A nanobody against a thioesterase superfamily protein

The surface this nanobody covers, on a thioesterase superfamily protein from Candidatus Omnitrophota, combines an exposed strand edge with a neighbouring helix and loop, and is rich in tyrosines. Every structure here is computed, and every effect on binding is a prediction, not a measurement.

Target sequence: MDSHTIDIRVRYADTDQMGVVYYSNYLVWFEIARTEFFRAIGMEYKKIEEERCIYLPVVEVYCRYKKPAKYDDNIFITTKVKEIGDSKIIFEYEIKKEDRIITIGNTTHVFINKEGKLIPIPEDIKQKLK

Starting nanobody: QVQLVESGGGLVQAGGSLRLSCTASGRTSNIREYAWFRQAPGKERDRVSAIGRRDGRTWYHDSVKGRFTISRDNAKNTVYLQMNSLKPEDTAVYYCAAVVLIDEELNAVYAYWGQGTQVTVSS

Predicted complex (target, then binder):
Amino acid sequence: MDSHTIDIRVRYADTDQMGVVYYSNYLVWFEIARTEFFRAIGMEYKKIEEERCIYLPVVEVYCRYKKPAKYDDNIFITTKVKEIGDSKIIFEYEIKKEDRIITIGNTTHVFINKEGKLIPIPEDIKQKLK
Amino acid sequence: QVQLVESGGGLVQAGGSLRLSCTASGRTSNIREYAWFRQAPGKERDRVSAIGRRDGRTWYHDSVKGRFTISRDNAKNTVYLQMNSLKPEDTAVYYCAAVVLIDEELNAVYAYWGQGTQVTVSS
């Protein structure tokens, strides 16, 4: 699977008093889109954490805001894997409104064990992400 | 290039108060927004509050409105979360985040995160 797309209706609660979506709210949207990407490839975060004690904390987020999202916009978020390293993975996100890109982003994650120590990405997980 | 260090977490009984602090260091002049997130066991990380660094405009998740207050001291590069009337469901690791402008022409930012501070509210 090369990419996965979801849609979100921008809620009143997602906006400031001026009706503009907060910068940090995009980070929440990236997480939702990434979670659905994992579901689409058959890789459940919860099972990986609970059964294998493997965690993927975000360590870096990049976001470029071309145009703001506003209350009641219908937006489409496309997620794909940008890079697979030895112990890290970078996801790429593209947000569209009315078929125009309004935001581009990246999240960088590292693979750690329950002690917080960096571990190599398990081979079975690498195969699902390819 | 921004580092964030949280402090002020701990154990408190329901109805009590805590004040969280987060100090930014490094290249802090381009910070545009601070936010507090929290993550309870088995749940996704969720945004609690946010504040614009320059304009001071604030946002609160509905579950904390009226109980939590975000503020900042730009001279100290510090953001605070005053948490009053605490409930057991507020138990989580609280993370500070800073959204930093890295390219003005492209309107591009990085978000940086602290290591988190544990807040535990007992009934």

Numbering is sequential along each chain, not by an antibody scheme. The binder's CDR3 pairs with the target's strand at Val61, Cys63 and Tyr65. Its CDR1 and framework meet the helix around Ser24, while CDR2 reaches the loop bearing Asp16 and Tyr22. Each variant is compared with the reference, the best design so far.

Relative to the starting design, Ala111→Val in CDR3 is predicted to bind better. Alanine rests against the target's Val61 and shares a backbone hydrogen bond with it. Valine keeps both and also reaches Leu27, apparently filling a hydrophobic gap between strand and helix. This variant becomes the reference.

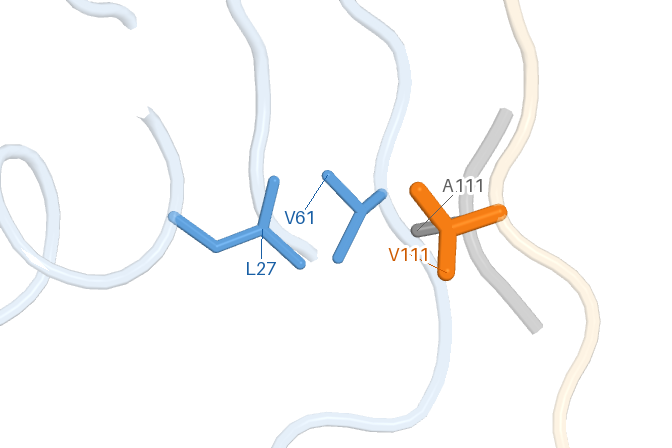
Ala111→Val beside the target's Leu27 and Val61, with the old side chain gray, the new one orange and target residues blue. In every panel, a dashed line is a polar contact in that particular model; only those that persist from model to model count as bonds in the text.

The Val111→Phe variant shows neither gain nor loss in predicted binding. The ring adds contacts with the target's Ser24 and Cys63, while the binder's Arg57 loses its close fit against Asp16. Extra bulk seems tolerated but unrewarded, and valine stays.

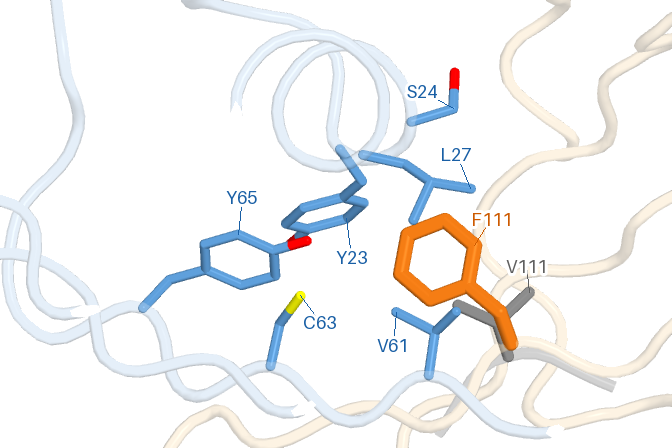
Val111→Phe among the target's Ser24, Leu27, Val61 and Cys63.

The variant combining Arg57→His in CDR2 with Leu106→Asp in CDR3 is expected to keep about the reference's affinity. Histidine gives up arginine's salt bridge to the target's Asp16 and only grazes the loop. Aspartate still lies against Arg64 but lacks leucine's backbone hydrogen bond to it. Either these bonds contribute little or the mutations offset each other. Neither is retained.

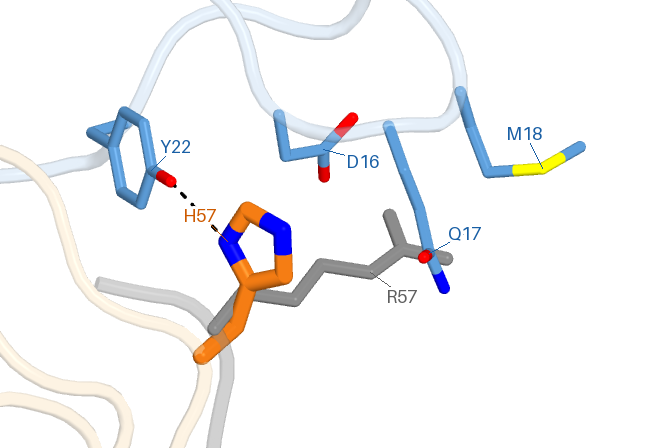
Arg57→His near the target's Asp16, Gln17 and Tyr22.

For Val109→Arg, predicted binding is sharply down. Valine sits against the target's Cys63 and Tyr65, in the middle of the strand pairing. With arginine, the model finds no reliable placement for the binder, plausibly because a long, charged side chain is hard to bury there.

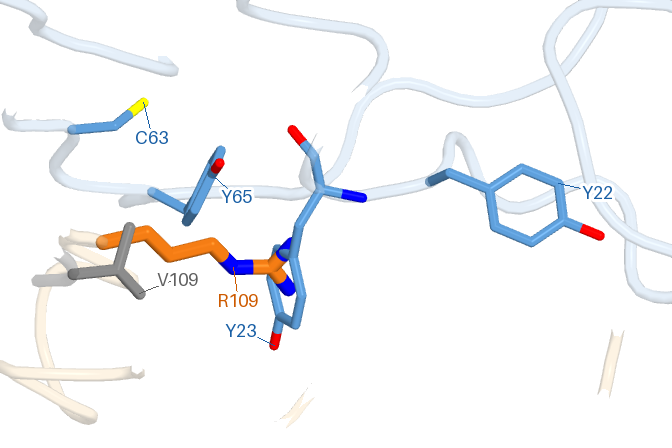
Val109→Arg, laid onto the earlier design's pose, near the target's Tyr23, Cys63 and Tyr65.

Compared with the reference, Asn107→Tyr is predicted to bind worse. This CDR3 asparagine lies against the target's Tyr65 and hydrogen-bonds to its backbone through both main chain and side chain. The variant's pose is uncertain, but a bulky phenol is unlikely to reproduce the small amide's bond.

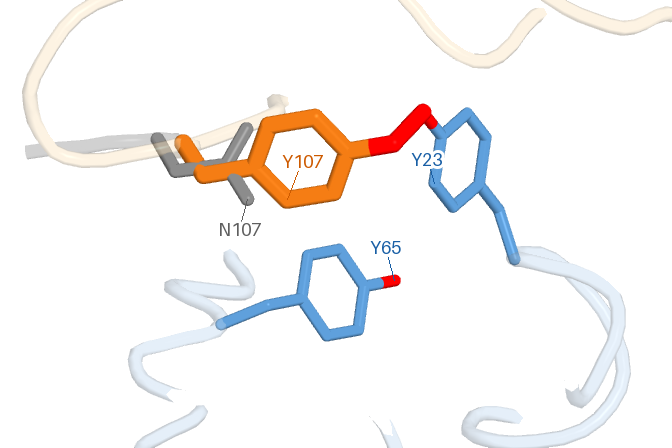
Asn107→Tyr beside the target's Tyr23 and Tyr65.

The Asn107→Gly variant is dropped, with weaker predicted binding. The main-chain bond to the target's Tyr65 survives, but the side-chain bond and packing vanish, and the binder's Ala108 loses touch with Arg64. Since both larger and smaller replacements cost something, the amide itself probably matters.

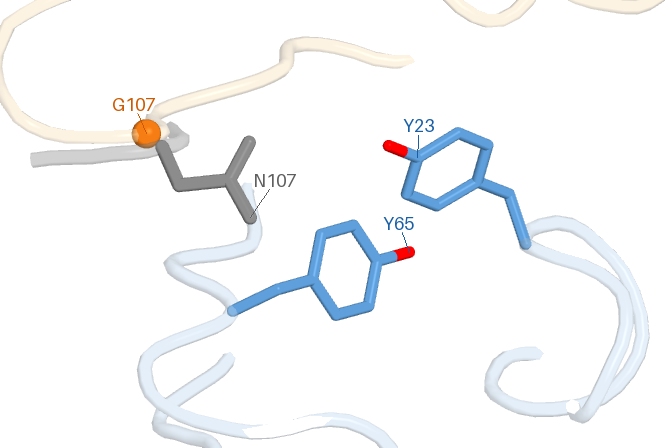
Asn107→Gly beside the target's Tyr23 and Tyr65.

The Glu33→Tyr variant, in CDR1, is expected to lose much affinity. Glutamate nestles against the target's Tyr22 and Tyr23, hydrogen-bonding to the backbone of Tyr23 and Ser24 and to the serine hydroxyl. A carboxylate suits the free backbone amides at the start of a helix. Tyrosine offers no equivalent, and the complex has no dependable pose.

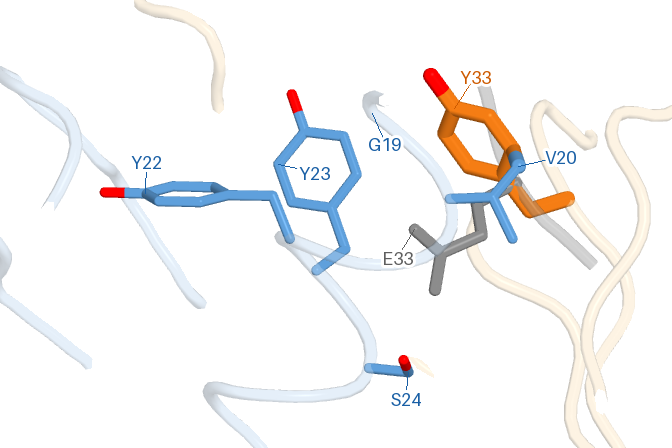
Glu33→Tyr near the target's Tyr22, Tyr23 and Ser24.

With Val99→Phe and Val109→Phe together in CDR3, predicted binding is strongly up. Position 99 previously touched only the target's Tyr23 and now also covers Ser24 and Leu27. Phe109 keeps the backbone bond to Cys63 and the contact with Tyr65, but trades packing against Cys63 for Tyr23. The binder's Arg47 and Arg57 lose packing against Val28 and Asp16. The rings appear to build an aromatic cluster around Tyr23, though their shares cannot be separated. Both enter the reference.

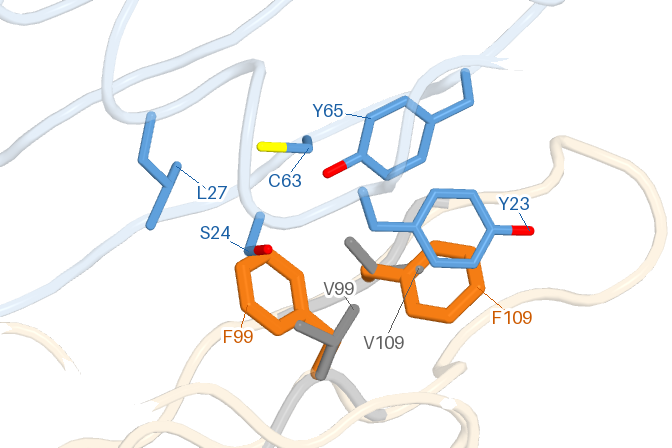
Val99→Phe and Val109→Phe around the target's Tyr23, Ser24, Leu27, Cys63 and Tyr65.

Against this new reference, Tyr110→Lys in CDR3 is predicted to bind far worse. Lysine still touches the target's Tyr62, as tyrosine did, and adds a salt bridge to Glu60. Some packing returns elsewhere, while the binder's Leu106 loses its backbone bond to Arg64. These changes do not readily explain so large a fall.

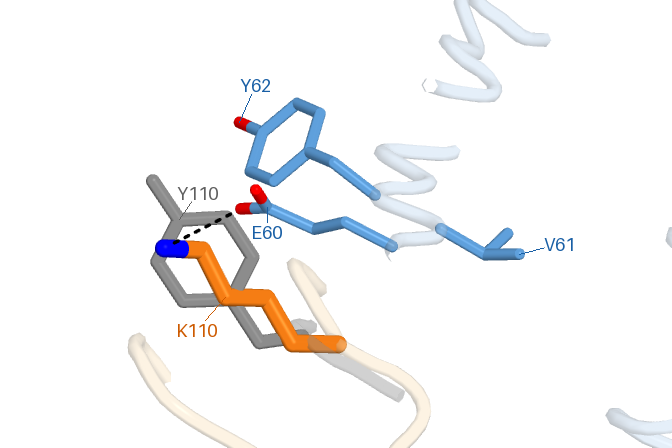
Tyr110→Lys beside the target's Glu60, Val61 and Tyr62.

The variant with Trp59→Phe in CDR2 and Leu106→Trp is set aside, being predicted to bind worse. Phe59 stays against the target's Tyr22 but cannot donate tryptophan's hydrogen bond to the Ala13 backbone. Trp106 leaves Arg64 for Lys66 and takes over the main-chain bond to Tyr65 from the binder's Asn107. That disturbed pairing may outweigh the packing gained elsewhere, but either mutation could be responsible.

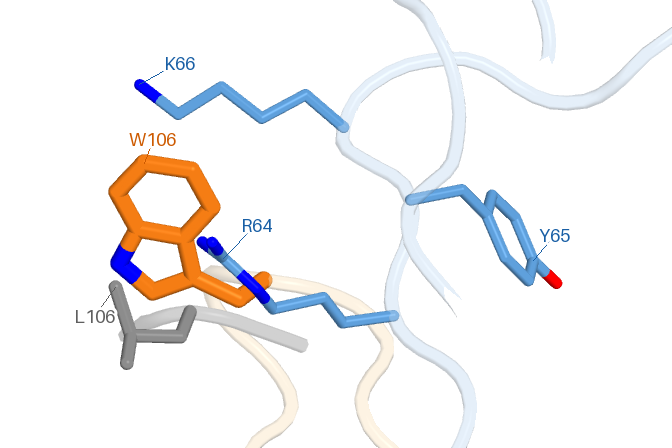
Leu106→Trp near the target's Arg64, Tyr65 and Lys66.

The variant pairing Glu33→Phe with Asn107→Val is expected to lose a great deal of affinity. Nonpolar side chains replace those that hydrogen-bond to the target's backbone at Tyr23, Ser24 and Tyr65, and no trustworthy pose emerges. This fits the earlier results at both positions without apportioning the loss.

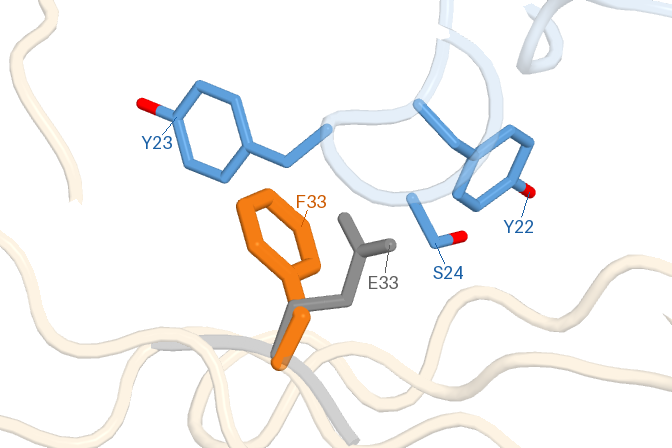
Glu33→Phe, laid onto the earlier design's pose, near the target's Tyr22, Tyr23 and Ser24.

For Glu33→Asp, computed binding is steeply down, and the binder's placement is again uncertain. Aspartate preserves the charge but is a methylene shorter. The site at the target's Tyr23 and Ser24 therefore seems to demand glutamate's reach as well as its carboxylate.

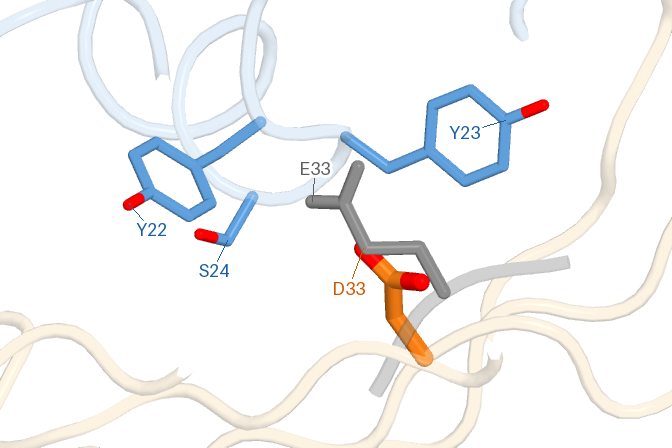
Glu33→Asp near the target's Tyr22, Tyr23 and Ser24.

Relative to the reference, Gly52→Thr with Trp59→Tyr, both in CDR2, is predicted to bind better. Glycine made no lasting contact, whereas threonine leans on the target's Tyr22. Tyr59 holds that ring too, although the bond to Ala13 disappears, and the binder's Arg47 and Arg57 regain their packing against Val28 and Asp16. Closer enclosure of Tyr22 may explain the gain, and the Ala13 bond appears dispensable. Both mutations are carried forward.

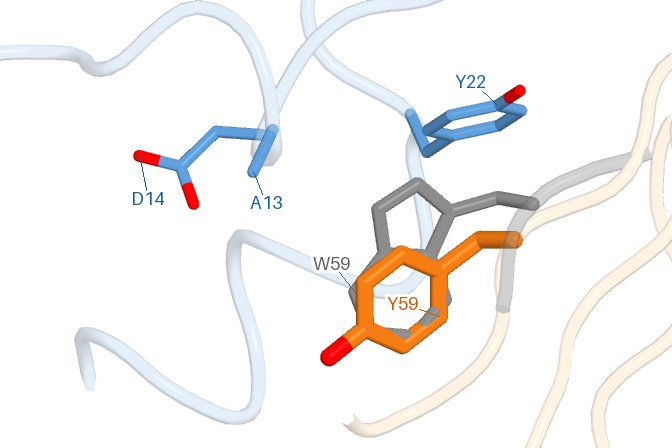
Trp59→Tyr near the target's Ala13, Asp14 and Tyr22.

The Glu33→Asp variant of this updated reference is discarded, with far weaker predicted binding. Once more the model cannot settle on a pose. The altered CDR2 evidently does not replace glutamate's hold on the target's Tyr23 and Ser24.

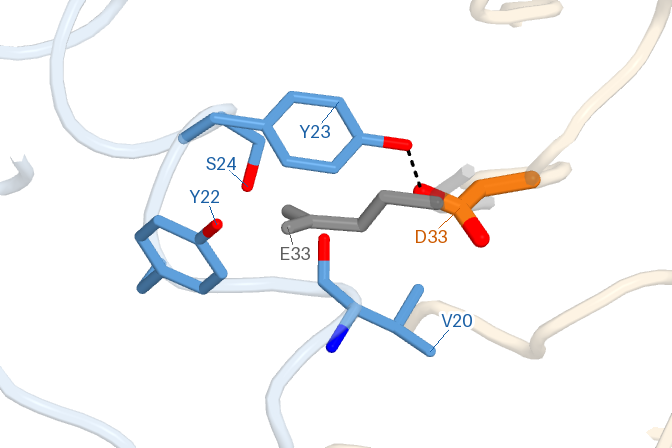
Glu33→Asp near the target's Val20, Tyr22, Tyr23 and Ser24.

The variant carrying Leu106→Tyr and Phe109→Thr is expected to lose affinity heavily. Tyr106 reproduces leucine's contacts with the target's Arg64. Thr109 keeps the backbone bond to Cys63 and adds a hydrogen bond to Tyr65, but no longer reaches Tyr23. The broken aromatic cluster is the likelier cause, although neither mutation is tested alone.

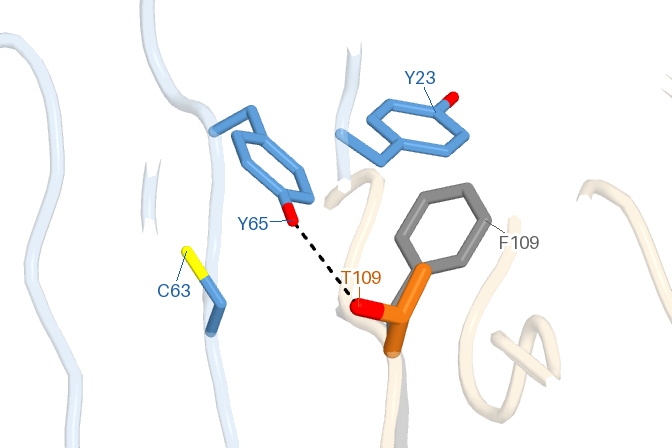
Phe109→Thr among the target's Tyr23, Cys63 and Tyr65.

With Leu106→Glu and Tyr110→Lys together, predicted binding is roughly flat. Glu106 swaps leucine's packing and backbone bond for a salt bridge to the target's Arg64, and Lys110 leaves Tyr62 to pair with Glu60. Glutamate may offset the penalty seen with lysine alone, perhaps by balancing its charge, but the reference has also changed since then. Neither mutation is adopted.

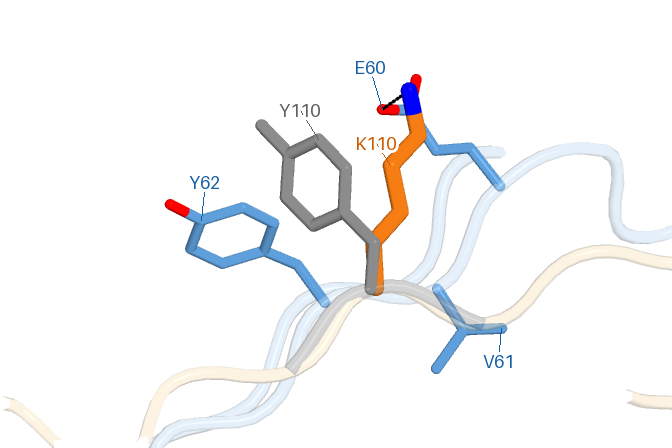
Tyr110→Lys beside the target's Glu60, Val61 and Tyr62.

Compared with the reference, Thr52→Lys is predicted to bind worse. Lysine keeps the contact with the target's Tyr22 and forms a salt bridge to Asp16, but the binder's Arg57 loses its hold on that same aspartate. The new bridge merely replaces the old, and crowding positive charges together may be costly.

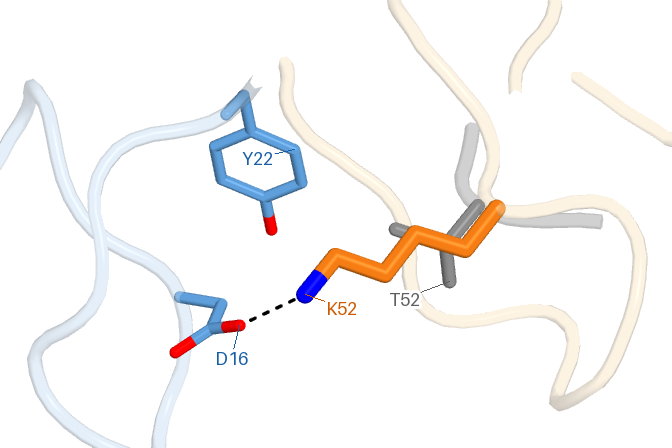
Thr52→Lys beside the target's Asp16 and Tyr22.

The Arg32→Glu variant, in CDR1, is dropped for much weaker predicted binding. Arginine only brushes the target's Tyr23, whereas glutamate settles against it. The binder also gains contacts with Tyr26, Glu49 and Tyr65, while its Arg57 loses the salt bridge to Asp16. The contacts explain the loss poorly; a negative charge next to Glu33 may be unfavorable.

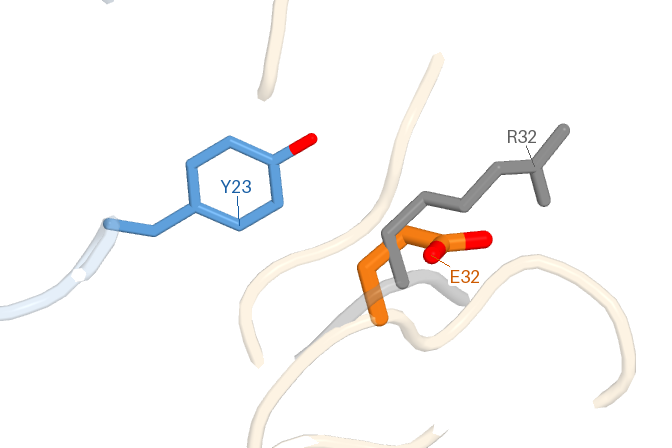
Arg32→Glu beside the target's Tyr23.

The best design overall carries Gly52→Thr, Trp59→Tyr, Val99→Phe, Val109→Phe and Ala111→Val. Its modelled interface is confident, and it is predicted to bind far better than the starting nanobody.

Final nanobody: QVQLVESGGGLVQAGGSLRLSCTASGRTSNIREYAWFRQAPGKERDRVSAITRRDGRTYYHDSVKGRFTISRDNAKNTVYLQMNSLKPEDTAVYYCAAFVLIDEELNAFYVYWGQGTQVTVSS

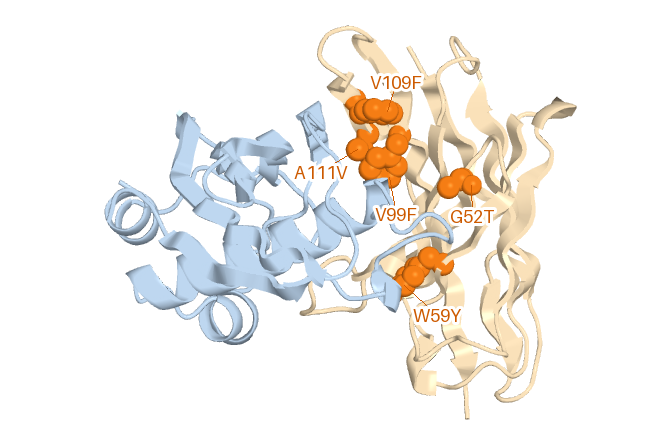
The final complex, with the target pale blue, the binder pale orange and side chains that differ from the start as orange spheres.

On this target, the predictions favor a CDR3 that pairs with the strand through binder positions 107, 109 and 111, flanked by precise polar anchors: glutamate at 33 for the start of the helix and asparagine at 107 for the target's Tyr65 backbone. They favor hydrophobic filling between strand and helix, with phenylalanines at 99 and 109 around the target's Tyr23 and valine at 111 against Leu27 and Val61. Threonine at 52 with tyrosine at 59 suits the target's Tyr22, and the binder's Arg32 and Tyr110 are best left in place. The predictions disfavor shortening or replacing either anchor, placing a charged or small polar side chain at 109, and adding peripheral salt bridges, which bring no predicted gain in any variant that forms them.